Student: The target is YhbY, an RNA-binding ribosome assembly protein from Bacillota. Its site spans helices and loops, mixing hydrophobic side chains with polar and acidic ones.

The target sequence is: MMLTKKEKNQLKKAATNLKPVVLIGKDGITQNVIQSIQQVIKKQELIKISILKTYSGLEKEELAELLASVTSSEVVFIIGRTIILYKKNKEINAYGTN

The starting design, an 84-residue minibinder, is: SEEEEIFWAILRFLIRLLRKAKEGDGEEAEKLLKNAKRALSLLYTIKDRSEVIKKVKEVMDKPKSIEEAIDEALEILEEAEKNQ

Predicted complex (target, then binder):
């Protein structure tokens, strides 16, 4: 699935008021973190992930790419220490993407 | 299995990082190699007994050069992906 520029822009605006659902800290990316993202994104489709200052692993661009890969989702945008991921659930499609 | 699928996803990500590092200049290549080592550490936490990961670690821990480390690591990783 590939988001258009228009879809990314709409999702970016929708994500502004989202509360982070996952925090990535000193333990980094664990199997539990990946599973939590997979479960939440399935229902919420658009989620916010915060990178805590205690995290010392991958730089945020590479981290976002990895998280998207292992959760089969797409990176909508990255700002500051925040990553926005999107995965369409065909039965929900709350954001109306193709 | 789910653990197996996560392992291969991270391994493919590691391959992409190393390919980028191979095409970058020296400063960019060194930065991407540091990120590759961090991804490799993550693979250890998932499968600490993988022969593929052990071989890649050996190559990256004692390289004769950054370019040789990248080439040798890619050879090992790409062969593992091909035989998946």
């Amino acid at each position: 699935m590939m988001l258009t520029k228009k879809e990314k822009n709409q999702l970016k605006k929708a994500a502004t008021n989202l509360k982070p659902v996952v925090l990535i800290g000193k333990d980094g990316i664990t199997q539990n973190v990946i599973q939590s993202i997979q479960q939440v994104i399935k229902k919420q489709e658009l989620i916010k992930i915060s990178i805590l200052k205690t995290y010392s692993g991958l730089e945020k661009e590479e981290l976002a790419e990895l998280l998207a890969s292992v959760t089969s989702s797409e990176v909508v945008f990255i700002i500051g220490r925040t990553i926005i991921l999107y995965k369409k659930n065909k039965e929900i499609n709350a954001y109306g993407t193709n | 299995s789910e653990e197996e699928e996560i392992f291969w996803a991270i391994l493919r990500f590691l391959i992409r990082l190393l390919r980028k590092a191979k095409e970058g200049d020296g400063e960019e290549a060194e930065k991407l190699l540091k990120n590759a080592k961090r991804a490799l550490s993550l693979l250890y936490t998932i499968k600490d007994r993988s022969e593929v990961i052990k071989k890649v670690k050996e190559v990256m821990d004692k390289p004769k050069s950054i370019e040789e480390a990248i080439d040798e690591a890619l050879e090992i990783l790409e062969e593992a992906e091909k035989n998946q």

How is an edit judged?

Tutor: Each variant is compared with the template, the best design so far. Every structure and every gain, loss or tie is computed rather than measured.

Student: In the binder's first helix, F13 rests against target L58, E62, E65 and L66. Which binds more strongly, F13H or the template?

Tutor: The template is predicted to bind more strongly, so it stays. The variant cannot be placed reliably on the target. Histidine is smaller and more polar, and probably suits those leucines less well.

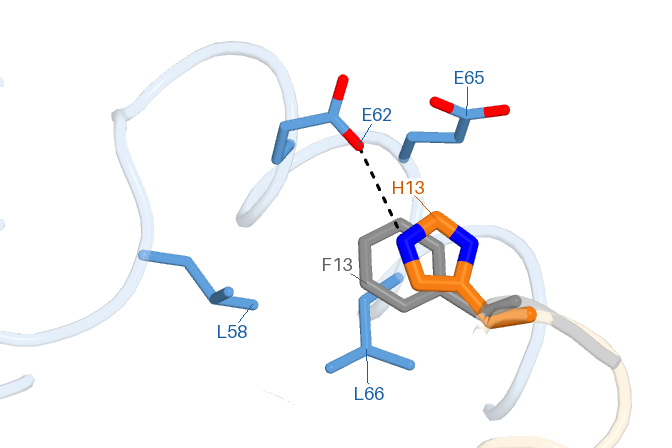
F13H beside target L58, E62, E65 and L66, with the old side chain gray, the new one orange and target residues blue. In every panel, a dashed line is a polar contact in that particular model; a bond that most other predictions lack is treated as absent in the text.

Student: In the same helix, binder E2 grazes target Q35 and Q38. What happens to binding with E2K?

Tutor: Predicted binding stays put, and the template is kept. The lysine finds no lasting contact, which suggests that charge matters little here.

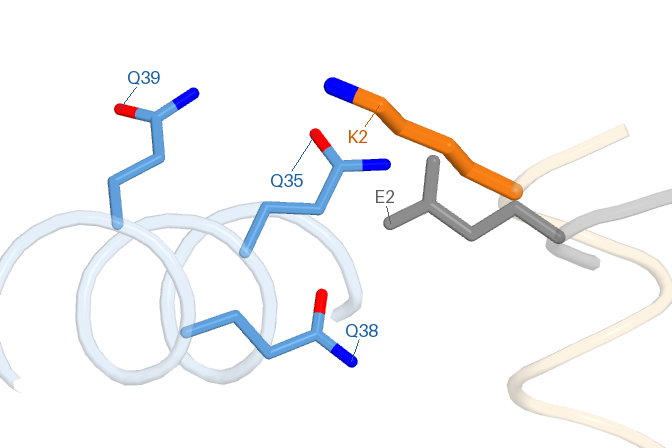
E2K with target Q35, Q38 and Q39.

Student: Also in the first helix, binder A9 lies against target V70, and binder I10 against target L66 and V70. Would A9G with I10V be preferred over the template?

Tutor: Yes, it is predicted to bind far better and becomes the template. The glycine backbone hydrogen-bonds to target S69, while the valine only brushes target L66 and V70. Binder E5 gains a hydrogen bond to target S72 and a salt bridge to target K87, and binder R12 hydrogen-bonds to the backbone of target S69. Smaller side chains may let the helix settle closer, though neither edit can be credited alone.

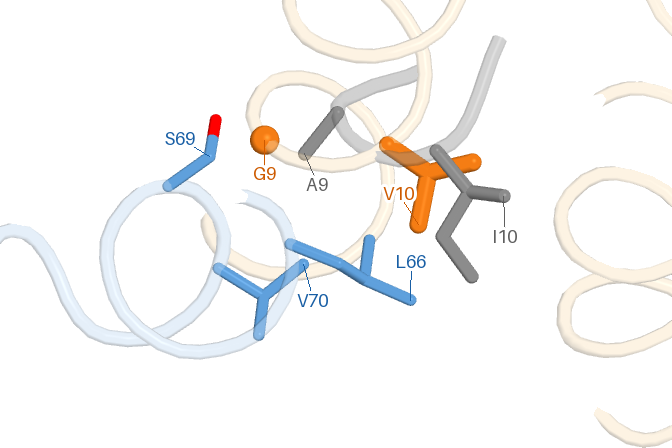
A9G and I10V with target L66, S69 and V70.

Student: Binder E2 now skims target Q35, Q38 and Q39. How does E2N rank against the template?

Tutor: They look equivalent in predicted binding, so the edit is dropped. Asparagine hydrogen-bonds to target Q38, but that may merely replace a bond to water.

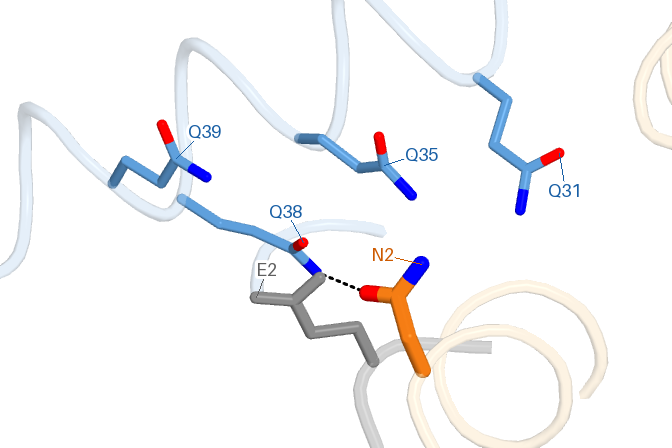
E2N with target Q31, Q35, Q38 and Q39.

Student: Further along the first helix, binder R16 lightly touches target E65 and S69. What happens with R16Q?

Tutor: Binding is expected to go down, and the template stands. Glutamine holds no steady contact, although binder R38 now meets target L58 and binder I46 meets target Q31. The likely cost is losing a positive charge near target E65, since charges attract even without close contact.

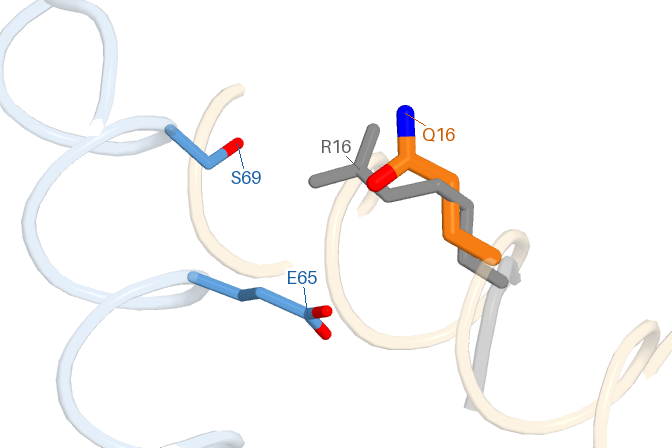
R16Q with target E65 and S69.

Student: Binder E5, early in that helix, bonds with target S72 and K87. Would E5W be preferred?

Tutor: No, the template is predicted to bind far better. Tryptophan leans on target Q38 in place of those polar links, and binder R12 loses its bond to the target S69 backbone. The bulky ring may shift how the helix sits.

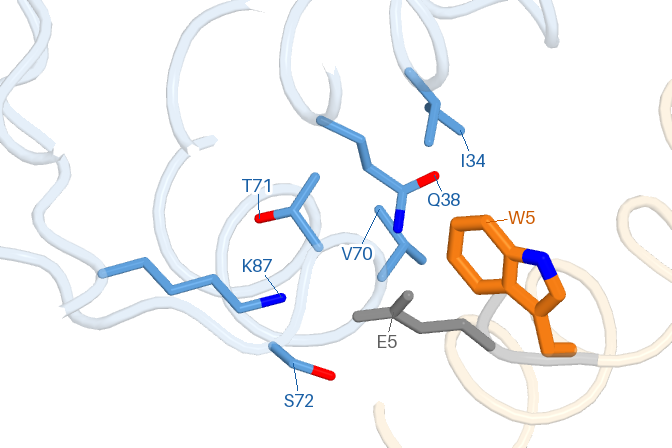
E5W with target I34, Q38, V70, T71, S72 and K87.

Student: Binder R12 bonds to the backbone of target S69, and binder F13 covers target E62, E65 and L66. Which is stronger, R12H with F13L or the template?

Tutor: The template, by a large predicted margin. No trustworthy pose emerges for the variant. Histidine lacks arginine's reach and leucine lacks the aromatic ring, so either or both could be responsible.

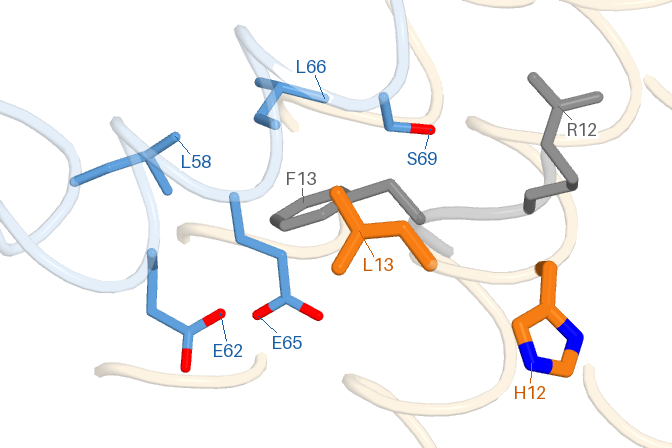
R12H and F13L with target L58, E62, E65, L66 and S69.

Student: What happens to binding when F13K replaces that ring against target E62, E65 and L66?

Tutor: It is predicted to fall sharply, and the binder's placement is uncertain. Lysine might seem a match for the glutamates, but its charge apparently cannot replace a ring lying across leucine and the glutamates' carbon stems.

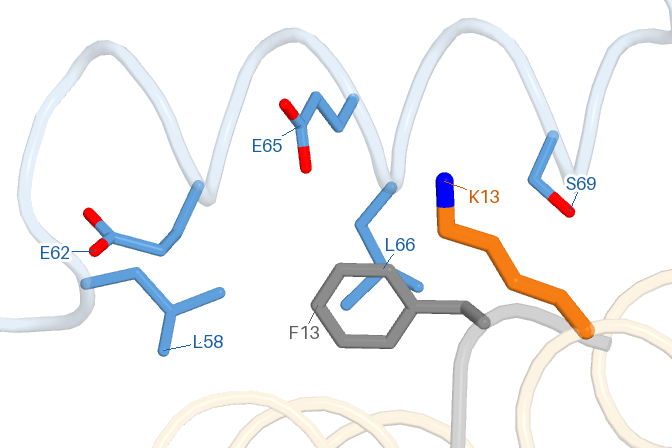
F13K with target L58, E62, E65, L66 and S69.

Student: Would F13M, at that same patch, be preferred over the template?

Tutor: No, the template's computed binding is far better, and again the variant has no dependable pose. Methionine is hydrophobic but flexible, which suggests that the ring's flat, rigid shape matters too.

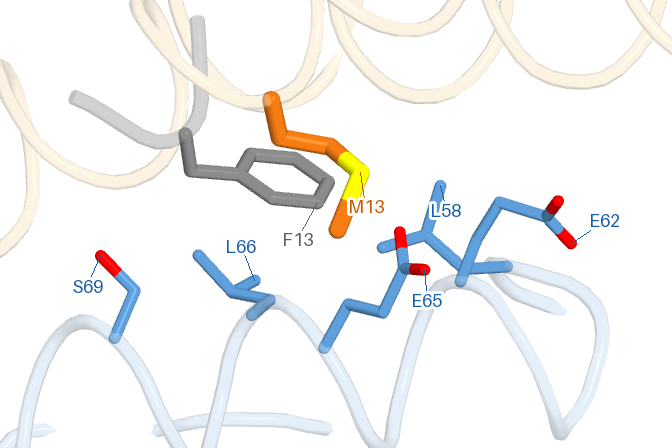
F13M with target L58, E62, E65, L66 and S69.

Student: In the first helix, binder I6 sits against target I34, while binder R12 bonds to the target S69 backbone. How does I6S with R12L rank?

Tutor: The template is predicted to be far stronger and is kept. Serine hydrogen-bonds to target Q38 and the backbone of target V70, also resting against that valine, and binder V10 presses on target L66 and V70. But the leucine has no stable partner, binder E5 loses its salt bridge to target K87, and binder G9 loses its bond to target S69. The new contacts seem not to repay the lost ones, though the edits' effects cannot be separated.

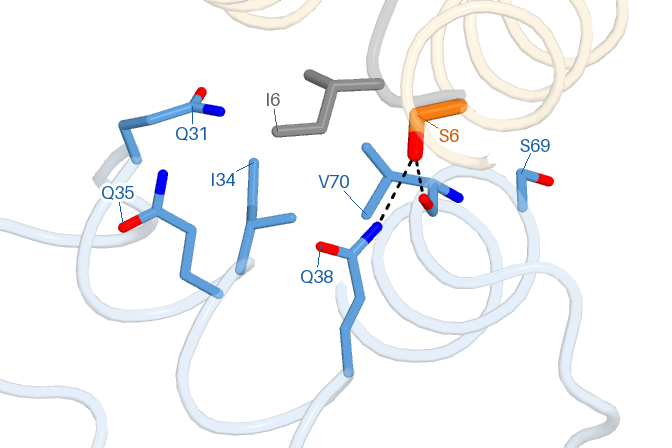
I6S with target Q31, I34, Q35, Q38, S69 and V70.

Student: Binder E2 still skims target Q35, Q38 and Q39. What happens with E2V?

Tutor: Predicted binding goes up, making this the template. Valine nestles against target Q35 and binder R38 against target L58, while binder E5 gives up target S72 and K87, so those links appear dispensable. A compact nonpolar group may fit the glutamine's carbon stem better than glutamate, lysine or asparagine does.

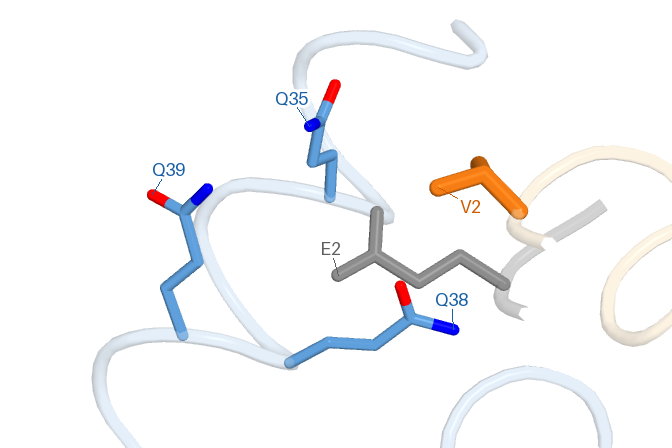
E2V with target Q35, Q38 and Q39.

Student: In the second helix, binder N35 lies against target L58. Would N35S be preferred?

Tutor: Yes, it is predicted to bind better and is carried forward as the template. Serine hydrogen-bonds to target E62. Its short side chain probably places the hydroxyl well for that carboxylate.

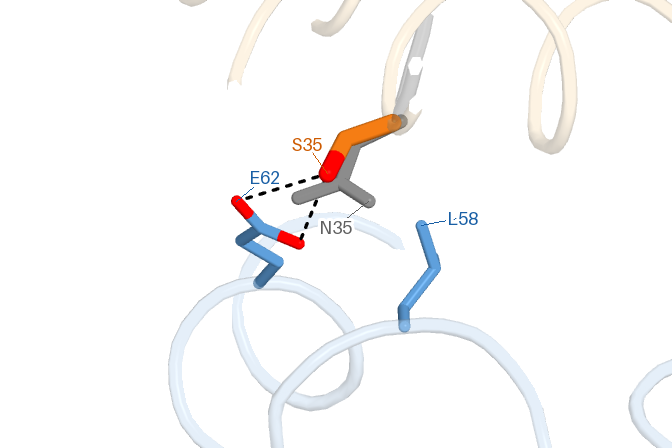
N35S with target L58 and E62.

Student: Binder S41, in the same helix, has no regular target contact. Which is stronger, S41E or the template?

Tutor: Neither in the prediction, so the template stays. Glutamate finds no partner either. Elsewhere, binder V10, F13 and R16 gain contacts with target L66, L58 and S69 respectively, while binder E5, R12 and L42 lose theirs with target Q38, S69 and L66. These shifts may cancel out.

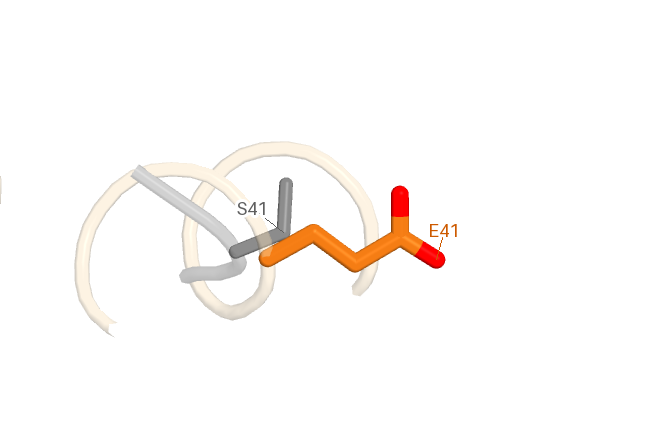
S41E, with no target residue near enough to draw.

Student: Binder P63 lies in a loop without lasting target contact. What happens with P63G?

Tutor: Binding is expected to hold level, and the edit is not kept. Glycine is also away from the target. Binder K31 picks up contact with target E59, with no evident benefit.

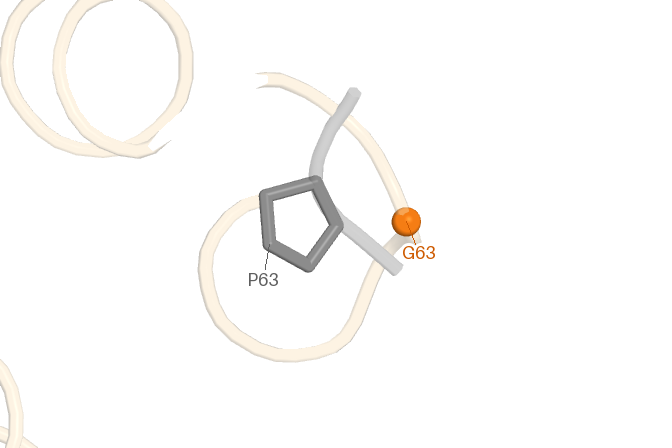
P63G, with the old binder laid onto the new pose and no target residue near enough to draw.

Student: Binder I46, in a loop, and K82, in its fourth helix, both lack steady target contacts. Would I46V with K82A be preferred?

Tutor: No, neither design is predicted to bind better, so the template remains. Valine just brushes target Q31, alanine has no partner, and binder R38 slips off target L58. Both positions seem peripheral.

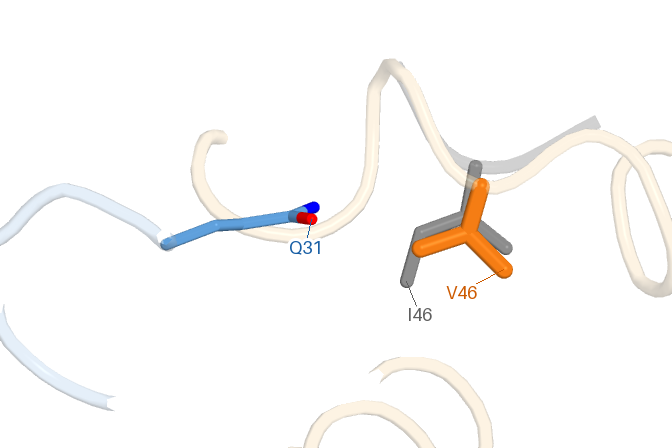
I46V with target Q31.

Student: Binder F13 still covers target E62, E65 and L66. How does F13L alone rank against the template?

Tutor: The template is predicted to bind far more strongly. Leucine settles against target L58 and E62 instead. Binder V2 and V10 gain contact with target I34 and L66 respectively, but binder E5, I6 and G9 lose their links to target Q38, Q31 and S69. As with histidine, lysine and methionine, the likely explanation is that phenylalanine's nonpolar ring helps seat the whole helix.

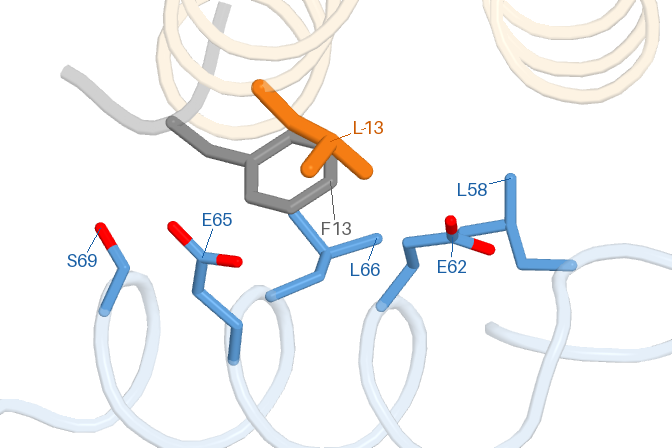
F13L with target L58, E62, E65, L66 and S69.

Student: Which design comes out best overall?

Tutor: The one carrying E2V, A9G, I10V and N35S. It is predicted to bind far better than the start, and its interface is modelled with confidence.

Its sequence is: SVEEEIFWGVLRFLIRLLRKAKEGDGEEAEKLLKSAKRALSLLYTIKDRSEVIKKVKEVMDKPKSIEEAIDEALEILEEAEKNQ

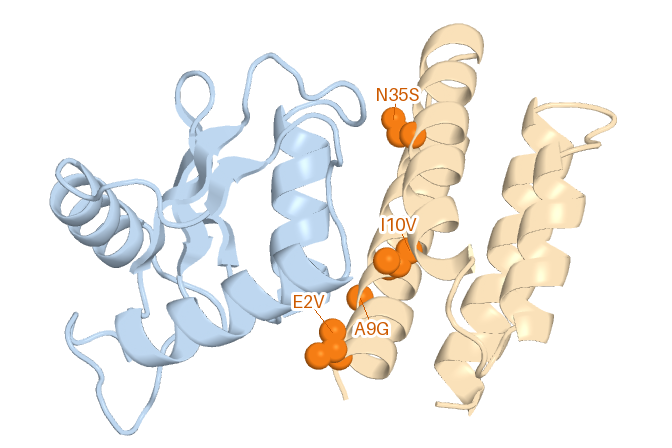
The whole final complex, with the target pale blue, the binder pale orange and side chains that differ from the start as orange spheres.

Student: What does this target want from a binder?

Tutor: The predictions favor a close-fitting first helix with phenylalanine at binder position 13, over target E62, E65 and L66. They favor the smaller pair G9 and V10 on the binder, with the glycine backbone and binder R12 both hydrogen-bonding to target S69. Nonpolar binder V2 meets target Q35, and binder I6 meets target Q31 and I34. Binder E5 offers a polar partner to target Q38, and binder R16 a positive charge to target E65.

On the second helix, they favor a small hydroxyl at binder position 35 for target E62. Binder R38 rests on target G57 and L58, and binder L42 on target I29 and L66, though no edit tests either.

The predictions argue against replacing binder F13, putting a bulky ring at position 5, removing the charge at 16, or combining a polar 6 with a nonpolar 12. Edits away from the interface bring no predicted gain.